# Paired mutations in an antibody Fv modelled against a plant SUMO

The target was a small ubiquitin-related modifier (SUMO) from Anthemideae, a member of a family that cells attach to other proteins to regulate them. Its site combined hydrophobic strand residues with polar, largely acidic loops.

Target sequence: MKPVKSEDKKPFGNQSVHINLKVKSQDGMEVSFRIKRNTKLQTLINEYCDKQSKETKGSVILLNGDHFSAEKTPDELEMEDGDEIEFMLHMDGGGGRSSWI

Starting Fv: VH: EVQLVESGGGLVQPGRSLRLSCAASGFTVRDNDMHWARQVPGKGLEWVSGIKKGGKTAEYADSVKGRFAMSRDNAKNSLYLEMNSLRTEDTALYYCAKYSFRLTVGTLTFSSVWGQGTTVTVSS VL: DIQMTQSPSSLSASVGDRVTITCRASQSVYFILSWYQQKPGKAPKLLINSASRLQSGVPPWFSGSGSGTDFTLTISSLQPEDFATYYCQQQYPLPRTFGQGTKVEIK

Predicted complex (target, then binder):
């Protein structure tokens, strides 16, 4: 998903059908997504991980700083435009394994 | 200045209902995670319910699910806790709390602000 | 629900003592754990968030450590104002459960 730039004047699509949200990682990277409000969030997480060459294993994924079920949709979670998903890689307190980056 | 003021506590008989209010100032309840917690005299703290930023649906502790209803009035910048079918074990000091968070490079941080509480006594 | 177990339930200590309080979660809460201080008649005060990060204005003799299931609050040199009850709370999944508390009393 490409960020929206000055070269792209198209407004958001149908506001009632789609939502714009951000995925922010602990390295400071931020990626914007536009998805349908009836799409399971697991689909977005999978797409983010694929595009960013990241894995969900060992990650903590939050919605506006809180736990959520990725099997739910933006509608079910009552999400709004500009909501933030936080992707924090490898928050493990034991074991001695290295973080994967 | 961030402040939370709870009200509506009192003495009620088991099986009755009571509505608690929490008036917030210095921030917008809509833009924050808001929670109710309680403390039974002589015992520890218990999370009761919460409503997420922007959300309309509250979550509840099992001990109160089906009996308590939390709501948010964004226009009045207030929270409510409607407590139905009250039991003696619901006797507690009830707090409302604001939680906020921030993801920065390398860390997640958050803060909380609590009111002073309102006392609910459920007794015959 | 995640159970949070604090140890000890209470302790007696003198000013200047090092105090260690532990908190164990029944399953991993990663780093999403807070420590609160509560004095009689007062609301809980957040001391530490994210297991180890001190809140603004919290004295430097408080520290927190741990991740996953095992967490520690340390008061390196107990001061008169630190006699209080301390609670841990996990904030990863709902319900955001508290430990039962640890009362720190004057010896």
């Amino acid at each position: 998903m490409k960020p929206v730039k000055s070269e792209d004047k198209k407004p958001f699509g149908n506001q009632s059908v789609h939502i714009n949200l951000k995925v922010k990682s602990q390295d400071g990277m931020e990626v914007s997504f536009r998805i349908k409000r009836n799409t399971k969030l697991q689909t977005l997480i999978n797409e983010y991980c694929d595009k960013q060459s990241k894995e969900t294993k060992g990650s903590v994924i939050l919605l506006n700083g809180d736990h959520f079920s990725a099997e739910k949709t933006p509608d079910e979670l009552e999400m709004e435009d500009g909501d933030e998903i936080e992707f924090m890689l490898h928050m493990d307190g034991g074991g001695g394994r290295s973080s994967w980056i | 200045e961030v402040q939370l003021v709870e009200s509506g506590g009192g003495l009620v008989q088991p099986g009755r209902s009571l509505r608690l209010s929490c008036a917030a100032s210095g921030f917008t309840v809509r833009d924050n995670d808001m929670h109710w917690a309680r403390q039974v005299p002589g015992k520890g703290l218990e999370w009761v319910s919460g409503i997420k930023k922007g959300g309309k649906t509250a979550e509840y502790a099992d001990s109160v699910k089906g009996r308590f209803a939390m709501s948010r009035d964004n226009a009045k910048n207030s929270l409510y806790l409607e407590m139905n079918s009250l039991r003696t074990e619901d006797t507690a000091l009830y707090y409302c709390a604001k939680y906020s968070f921030r993801l920065t490079v390398g860390t997640l941080t958050f803060s909380s602000v609590w009111g002073q509480g309102t006392t609910v006594t459920v007794s015959s | 629900d995640i159970q949070m177990t604090q140890s000890p339930s209470s302790l007696s200590a003198s000013v200047g003592d090092r105090v260690t309080i532990t908190c164990r979660a029944s399953q991993s809460v990663y780093f999403i754990l807070s420590w609160y201080q509560q004095k009689p008649g007062k609301a809980p005060k957040l001391l530490i968030n994210s297991a180890s990060r001190l809140q603004s204005g919290v004295p430097p003799w408080f520290s927190g450590s741990g991740s996953g299931t095992d967490f520690t609050l340390t008061i390196s040199s107990l001061q008169p104002e630190d006699f209080a009850t301390y609670y841990c709370q996990q904030q990863y999944p709902l319900p955001r459960t508290f430990g039962q508390g640890t009362k720190v009393e004057i010896k």

All structures were modelled, and every binding outcome was a prediction drawn from them rather than a measurement. Numbering ran sequentially along each chain. Binder residues are labelled HC (heavy chain) or LC (light chain), and unlabelled residues are the target's. Each step mutated the parent, the best design so far, which was retained unless stated otherwise.

## Step 1

HC G106N with LC I32D weakened predicted binding. In the parent, HC G106 in CDR-H3 formed a backbone hydrogen bond with Q26, and LC I32 in CDR-L1 rested against L62. The variant could not be placed reliably, but a carboxylate beside a leucine was plausibly unfavorable.

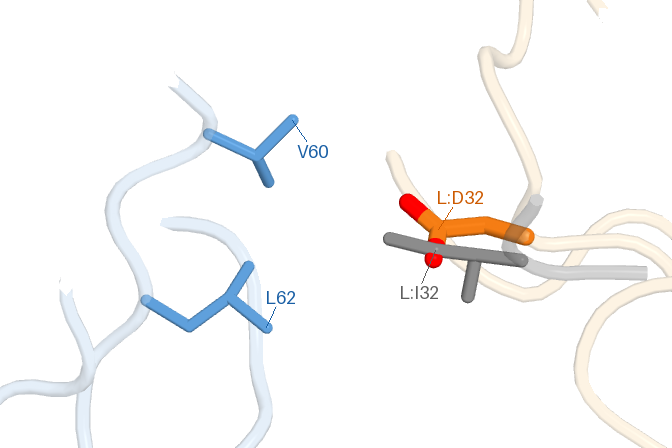
LC I32D overlaid on the parent's pose near V60 and L62, with the old side chain gray, the new one orange and target residues blue. Only one of the repeated predictions is pictured each time, with dashes for its possible hydrogen bonds; the text follows the consensus of the predictions, so the two can differ.

## Step 2

The variant carrying HC R30K and LC R96N was less likely to bind, by the model. The arginines, in CDR-H1 and CDR-L3, had formed salt bridges with E80 and D66, respectively. No dependable pose emerged, though asparagine lacked the charge to pair with D66.

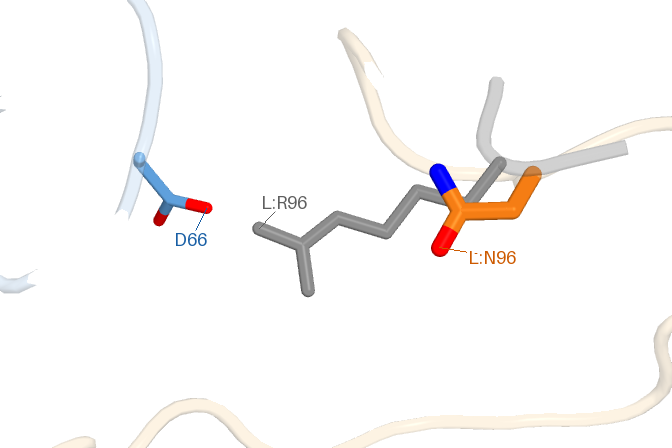
LC R96N and target D66.

## Step 3

With HC D33N and HC F101H, predicted binding became much stronger, and both were carried forward. HC D33 in CDR-H1 had sat near the like-charged D66, whereas asparagine hydrogen-bonded to the N64 backbone. HC F101 in CDR-H3 had lain against G65 and E86, while histidine hydrogen-bonded to E84, E86 and the N64 backbone. HC K52 also gained a salt bridge with D66. Relieved repulsion and a polar ring suited to acidic neighbors may both have contributed.

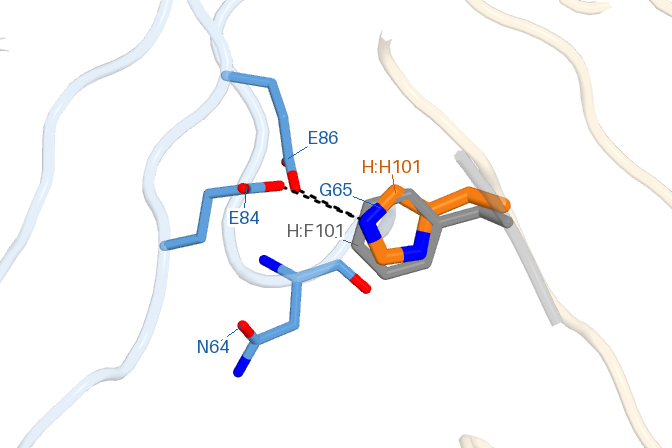
HC F101H with N64, G65, E84 and E86.

## Step 4

HC H101T and HC F110Y, both in CDR-H3, gave weaker predicted binding. Threonine touched G65 but made none of the histidine's hydrogen bonds. Tyrosine exchanged the phenylalanine's contact with L62 for a hydrogen bond to the G65 backbone, apparently too little to compensate.

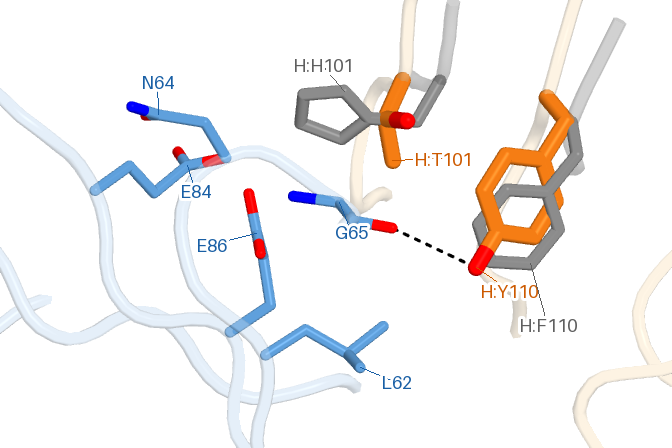
HC H101T and HC F110Y with L62, N64, G65, E84 and E86.

## Step 5

Predicted binding was essentially unchanged by HC V105Q and HC T107M. In the parent, these CDR-H3 positions only grazed Q26 to G28 and target I101, respectively. Glutamine brushed Q26 and methionine found no lasting partner, so little seemed gained or lost.

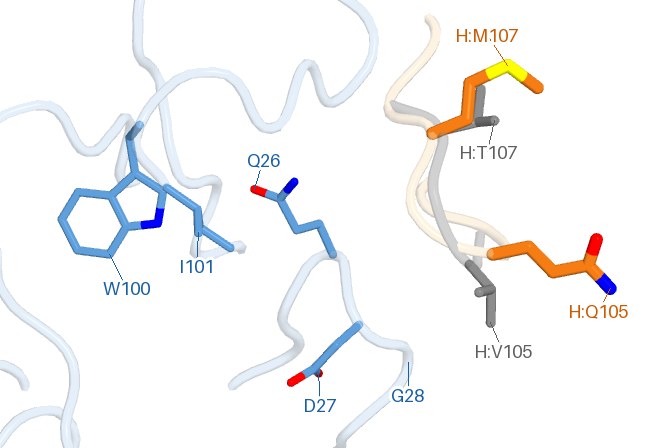
HC V105Q and HC T107M near Q26, D27, G28, W100 and I101.

## Step 6

HC T107F with LC Y92S made binding less likely, by the model. LC Y92 in CDR-L3 had covered V60, L62 and H67, but serine only skimmed H67. The new phenylalanine scarcely reached M88 and probably could not offset the lost aromatic surface.

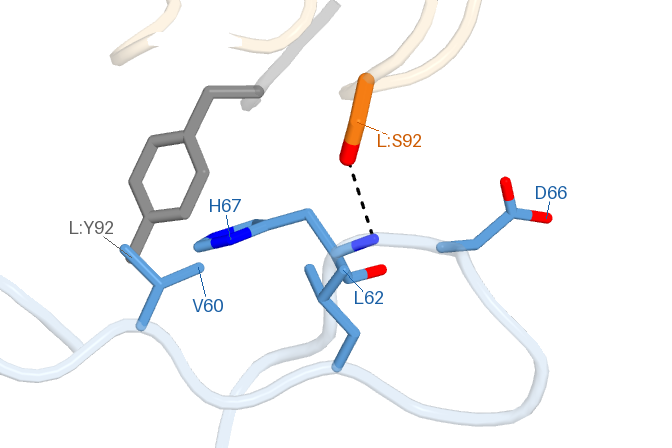
LC Y92S with V60, L62, D66 and H67.

## Step 7

Predicted binding was much weaker after HC K53S and HC T57L in CDR-H2. The lysine had contacted N64 and paired with D83, and the threonine had hydrogen-bonded to E78 through both backbone and side chain. The variant's placement was uncertain, but neither new side chain could reproduce those bonds to the acidic residues.

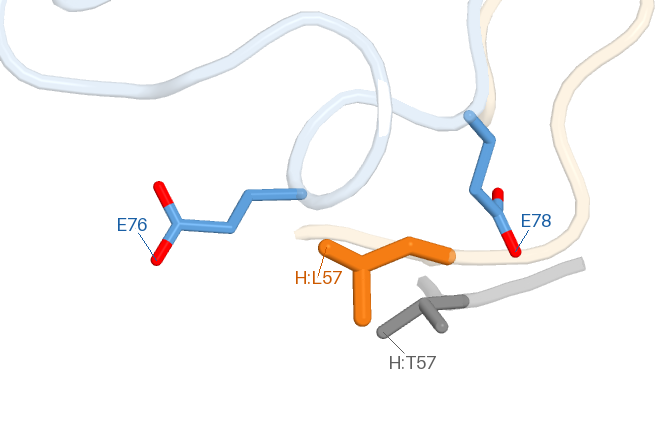
HC T57L near E76 and E78.

## Step 8

LC Y92N and LC P93A left the Fv less likely to bind, by the model. Close contacts from the tyrosine to V60, L62 and H67, and from the proline to H67, faded or disappeared. HC L103 gained a backbone hydrogen bond to K24, which seemingly did not make up for the looser CDR-L3 packing.

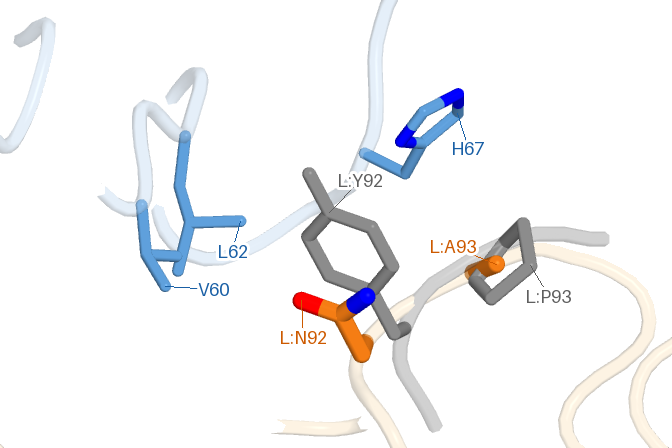
LC Y92N and LC P93A with V60, L62 and H67.

## Step 9

HC L108F with LC R96K strengthened predicted binding, and this variant became the parent. In CDR-H3, the leucine had contacted M88, while phenylalanine spanned both M88 and L62. Lysine preserved the D66 salt bridge. Although HC F110 lost contact with L62 and LC Y92 with V60, the ring may have fitted the hydrophobic patch better. Neither mutation was tested alone.

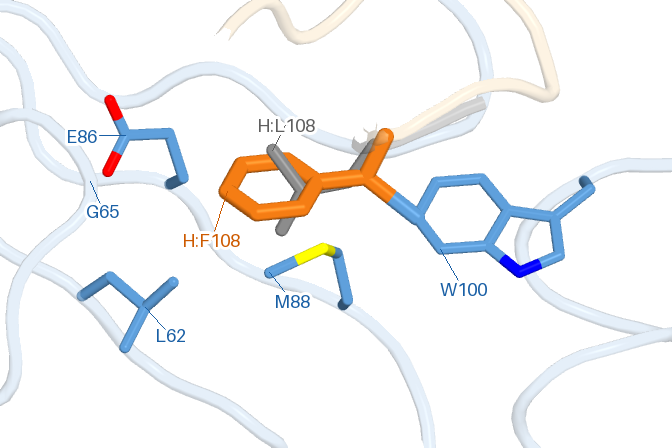
HC L108F with L62, G65, E86, M88 and W100.

## Step 10

By the model, HC G55F with LC I32E was much less likely to bind. HC G55 in CDR-H2 had lightly touched E78, and LC I32 had grazed V60 and L62. Without a reliable pose the cause remained open, although an acid again faced hydrophobic residues, as in step 1.

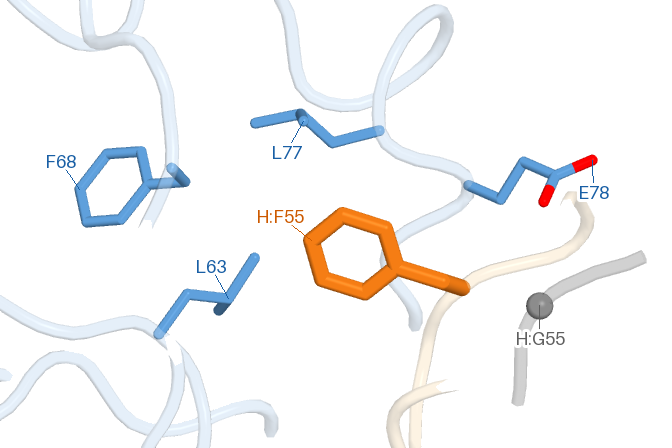
HC G55F overlaid on the parent's pose near L63, F68, L77 and E78.

## Step 11

HC R30F and HC F108Y produced much weaker predicted binding. Tyrosine kept the ring's contacts with L62 and M88, but HC F30 abandoned the E80 salt bridge and found no stable replacement. HC K52 also lost its bonds to D66 and H67, while gaining one to the L77 backbone. The lost charge pairs seemed the likelier cause.

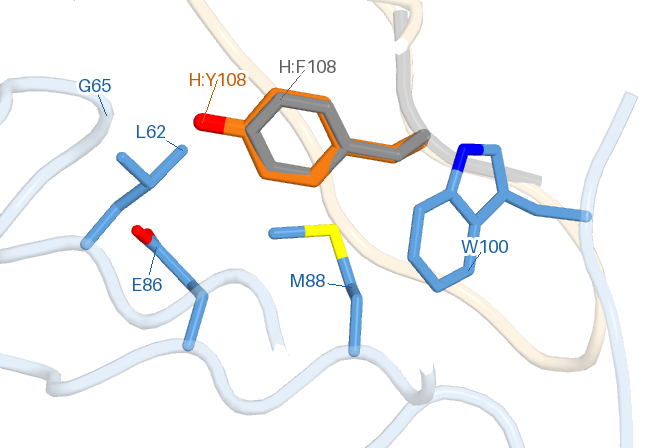
HC F108Y with L62, G65, E86, M88 and W100.

## Step 12

The combination of HC G106S and LC F31E made predicted binding much weaker. The glycine had supplied the backbone bond to Q26, and LC F31 in CDR-L1 had nestled among V60, M88, M91 and W100. The variant had no trustworthy pose. Glutamate probably suited that nonpolar cluster poorly, and any side chain at HC position 106 may have disturbed the loop.

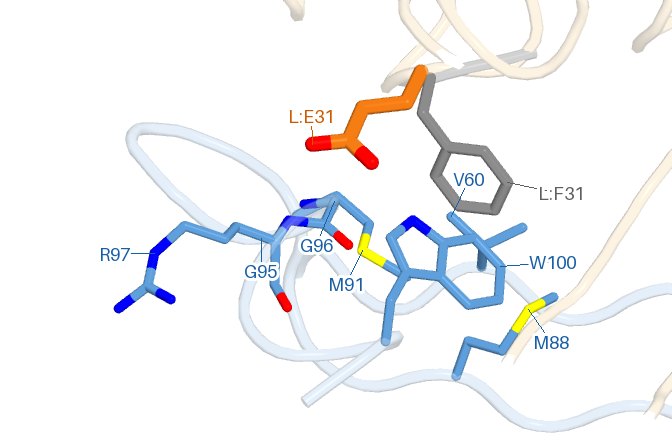
LC F31E overlaid on the parent's pose near V60, M88, M91 and W100.

## Step 13

With HC G54K and HC F108W, the Fv was much less likely to bind, by the model. Lysine lay against E80, which the CDR-H2 glycine had only brushed, but formed no salt bridge. Tryptophan added E86 to the L62 and M88 contacts, and HC H101 lost its hydrogen bond to E84. These modest changes did not explain so large a decline.

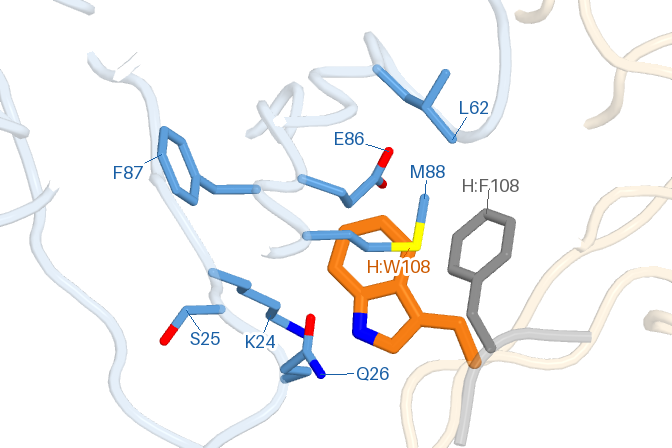
HC F108W with K24, Q26, L62, E86 and M88.

## Step 14

HC K53Q together with LC Y92S greatly weakened predicted binding. Glutamine removed the charge that had paired with D83, and serine removed the ring that had covered L62 and H67. Both losses plausibly mattered, but the complex was too uncertain to separate them.

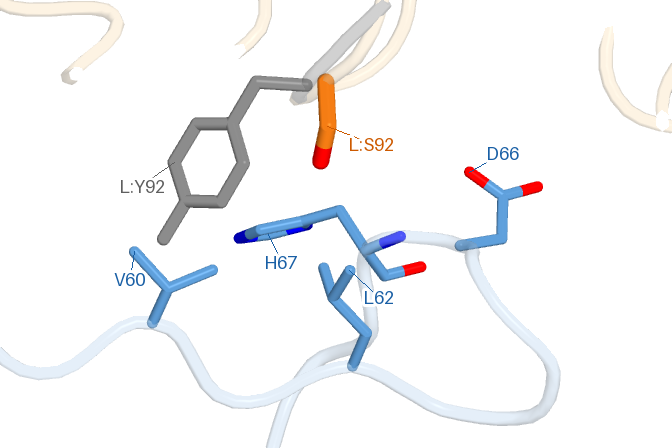
LC Y92S overlaid on the parent's pose near V60, L62, D66 and H67.

## Step 15

HC F108Y with HC F110R was more likely to bind, by the model, and both mutations were kept. Tyrosine retained M88 but released L62. Arginine hydrogen-bonded to the backbone of G65, which phenylalanine had hardly reached. HC N33 gained a hydrogen bond to D66 and HC L103 one to K24, while HC K52 lost its D66 salt bridge.

Tyrosine at HC position 110 had also bonded to G65 in step 4, so arginine's charge near the acidic loop may have mattered too. The result also pointed toward HC R30F as the liability in step 11.

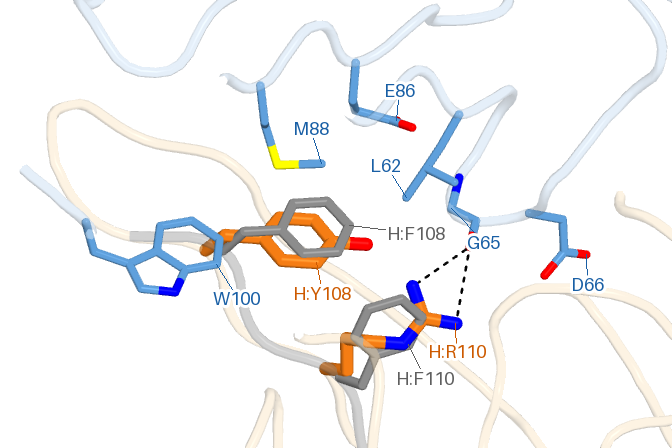
HC F108Y and HC F110R with L62, G65, D66, E86 and M88.

## Step 16

HC K53R and HC G55R left predicted binding about level with the parent's. HC R53 preserved the N64 contact and D83 salt bridge. HC R55 went well beyond glycine's light touch, pairing with E78 and hydrogen-bonding to the L77 backbone. HC H101, however, lost its bond to the N64 backbone, perhaps cancelling the gain.

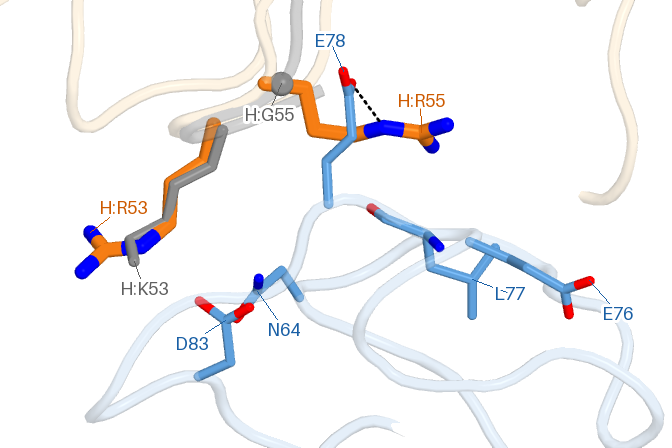
HC K53R and HC G55R with N64, L77, E78 and D83.

## Step 17

Much weaker predicted binding followed HC R30N and LC Y92T. Asparagine lost the E80 salt bridge, and threonine replaced the tyrosine's packing and hydrogen bonding at L62 and H67 with a backbone bond to H67. The Fv settled differently, also losing the bonds from HC K53 to D83 and HC L103 to K24, which suggested that the original residues helped orient it.

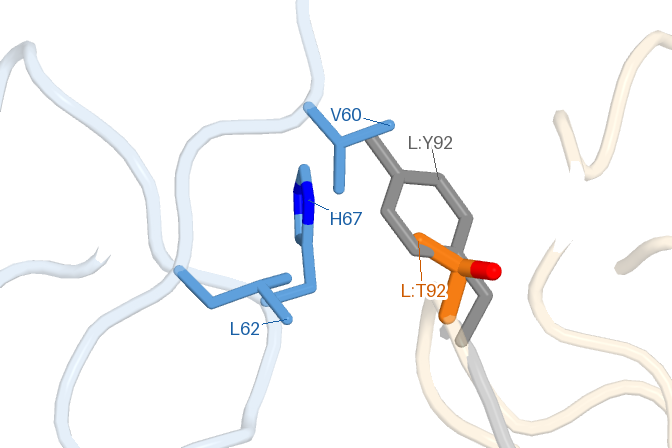
LC Y92T with V60, L62 and H67.

## Step 18

HC H101K with HC T107Y made the Fv much less likely to bind, by the model. Lysine formed salt bridges with E84 and E86 but gave up the histidine's hydrogen bonds to the N64 and G65 backbone. Tyrosine reached Q26 from a previously unengaged position. The binder moved, and HC L103 lost its K24 hydrogen bond and its S25 and Q26 contacts. The new charge pairs apparently could not replace the original fit.

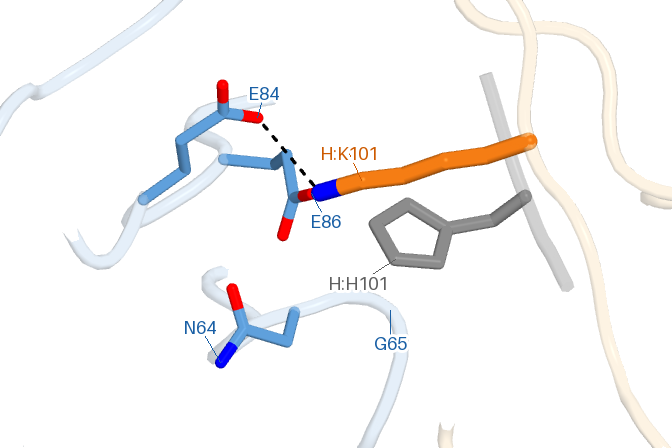
HC H101K with N64, G65, E84 and E86.

## The final design and the target's preferences

The best design came from step 15. It differed from the start by HC D33N, HC F101H, HC L108Y, HC F110R and LC R96K, with much stronger predicted binding and a confidently modelled interface.

Final Fv: VH: EVQLVESGGGLVQPGRSLRLSCAASGFTVRDNNMHWARQVPGKGLEWVSGIKKGGKTAEYADSVKGRFAMSRDNAKNSLYLEMNSLRTEDTALYYCAKYSHRLTVGTYTRSSVWGQGTTVTVSS VL: DIQMTQSPSSLSASVGDRVTITCRASQSVYFILSWYQQKPGKAPKLLINSASRLQSGVPPWFSGSGSGTDFTLTISSLQPEDFATYYCQQQYPLPKTFGQGTKVEIK

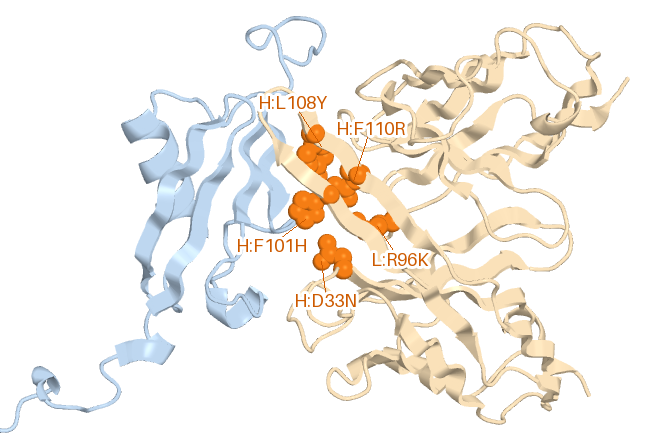
The final complex, with the target pale blue, the binder pale orange and side chains differing from the start as orange spheres.

Because mutations came in pairs, each positional preference was an inference. Against the acidic loops, the predictions favored arginine at HC position 30 for E80, lysine or arginine at HC position 53 for D83 and at LC position 96 for D66, and HC T57 for E78. Around N64 to D66, they favored the hydrogen bonding of HC N33, HC H101 and HC R110.

Over V60, L62, H67 and M88, they favored aromatic rings: LC F31, LC Y92, and phenylalanine or tyrosine at HC position 108. HC L103 and HC G106 held K24 to Q26 through backbone bonds, and both variants that replaced the glycine fared worse.

The predictions argued against acids near D66 or the hydrophobic patch, smaller residues in place of LC Y92, and removing the charges facing the acidic loops. Added bulk or extra salt bridges were not in themselves enough to strengthen predicted binding.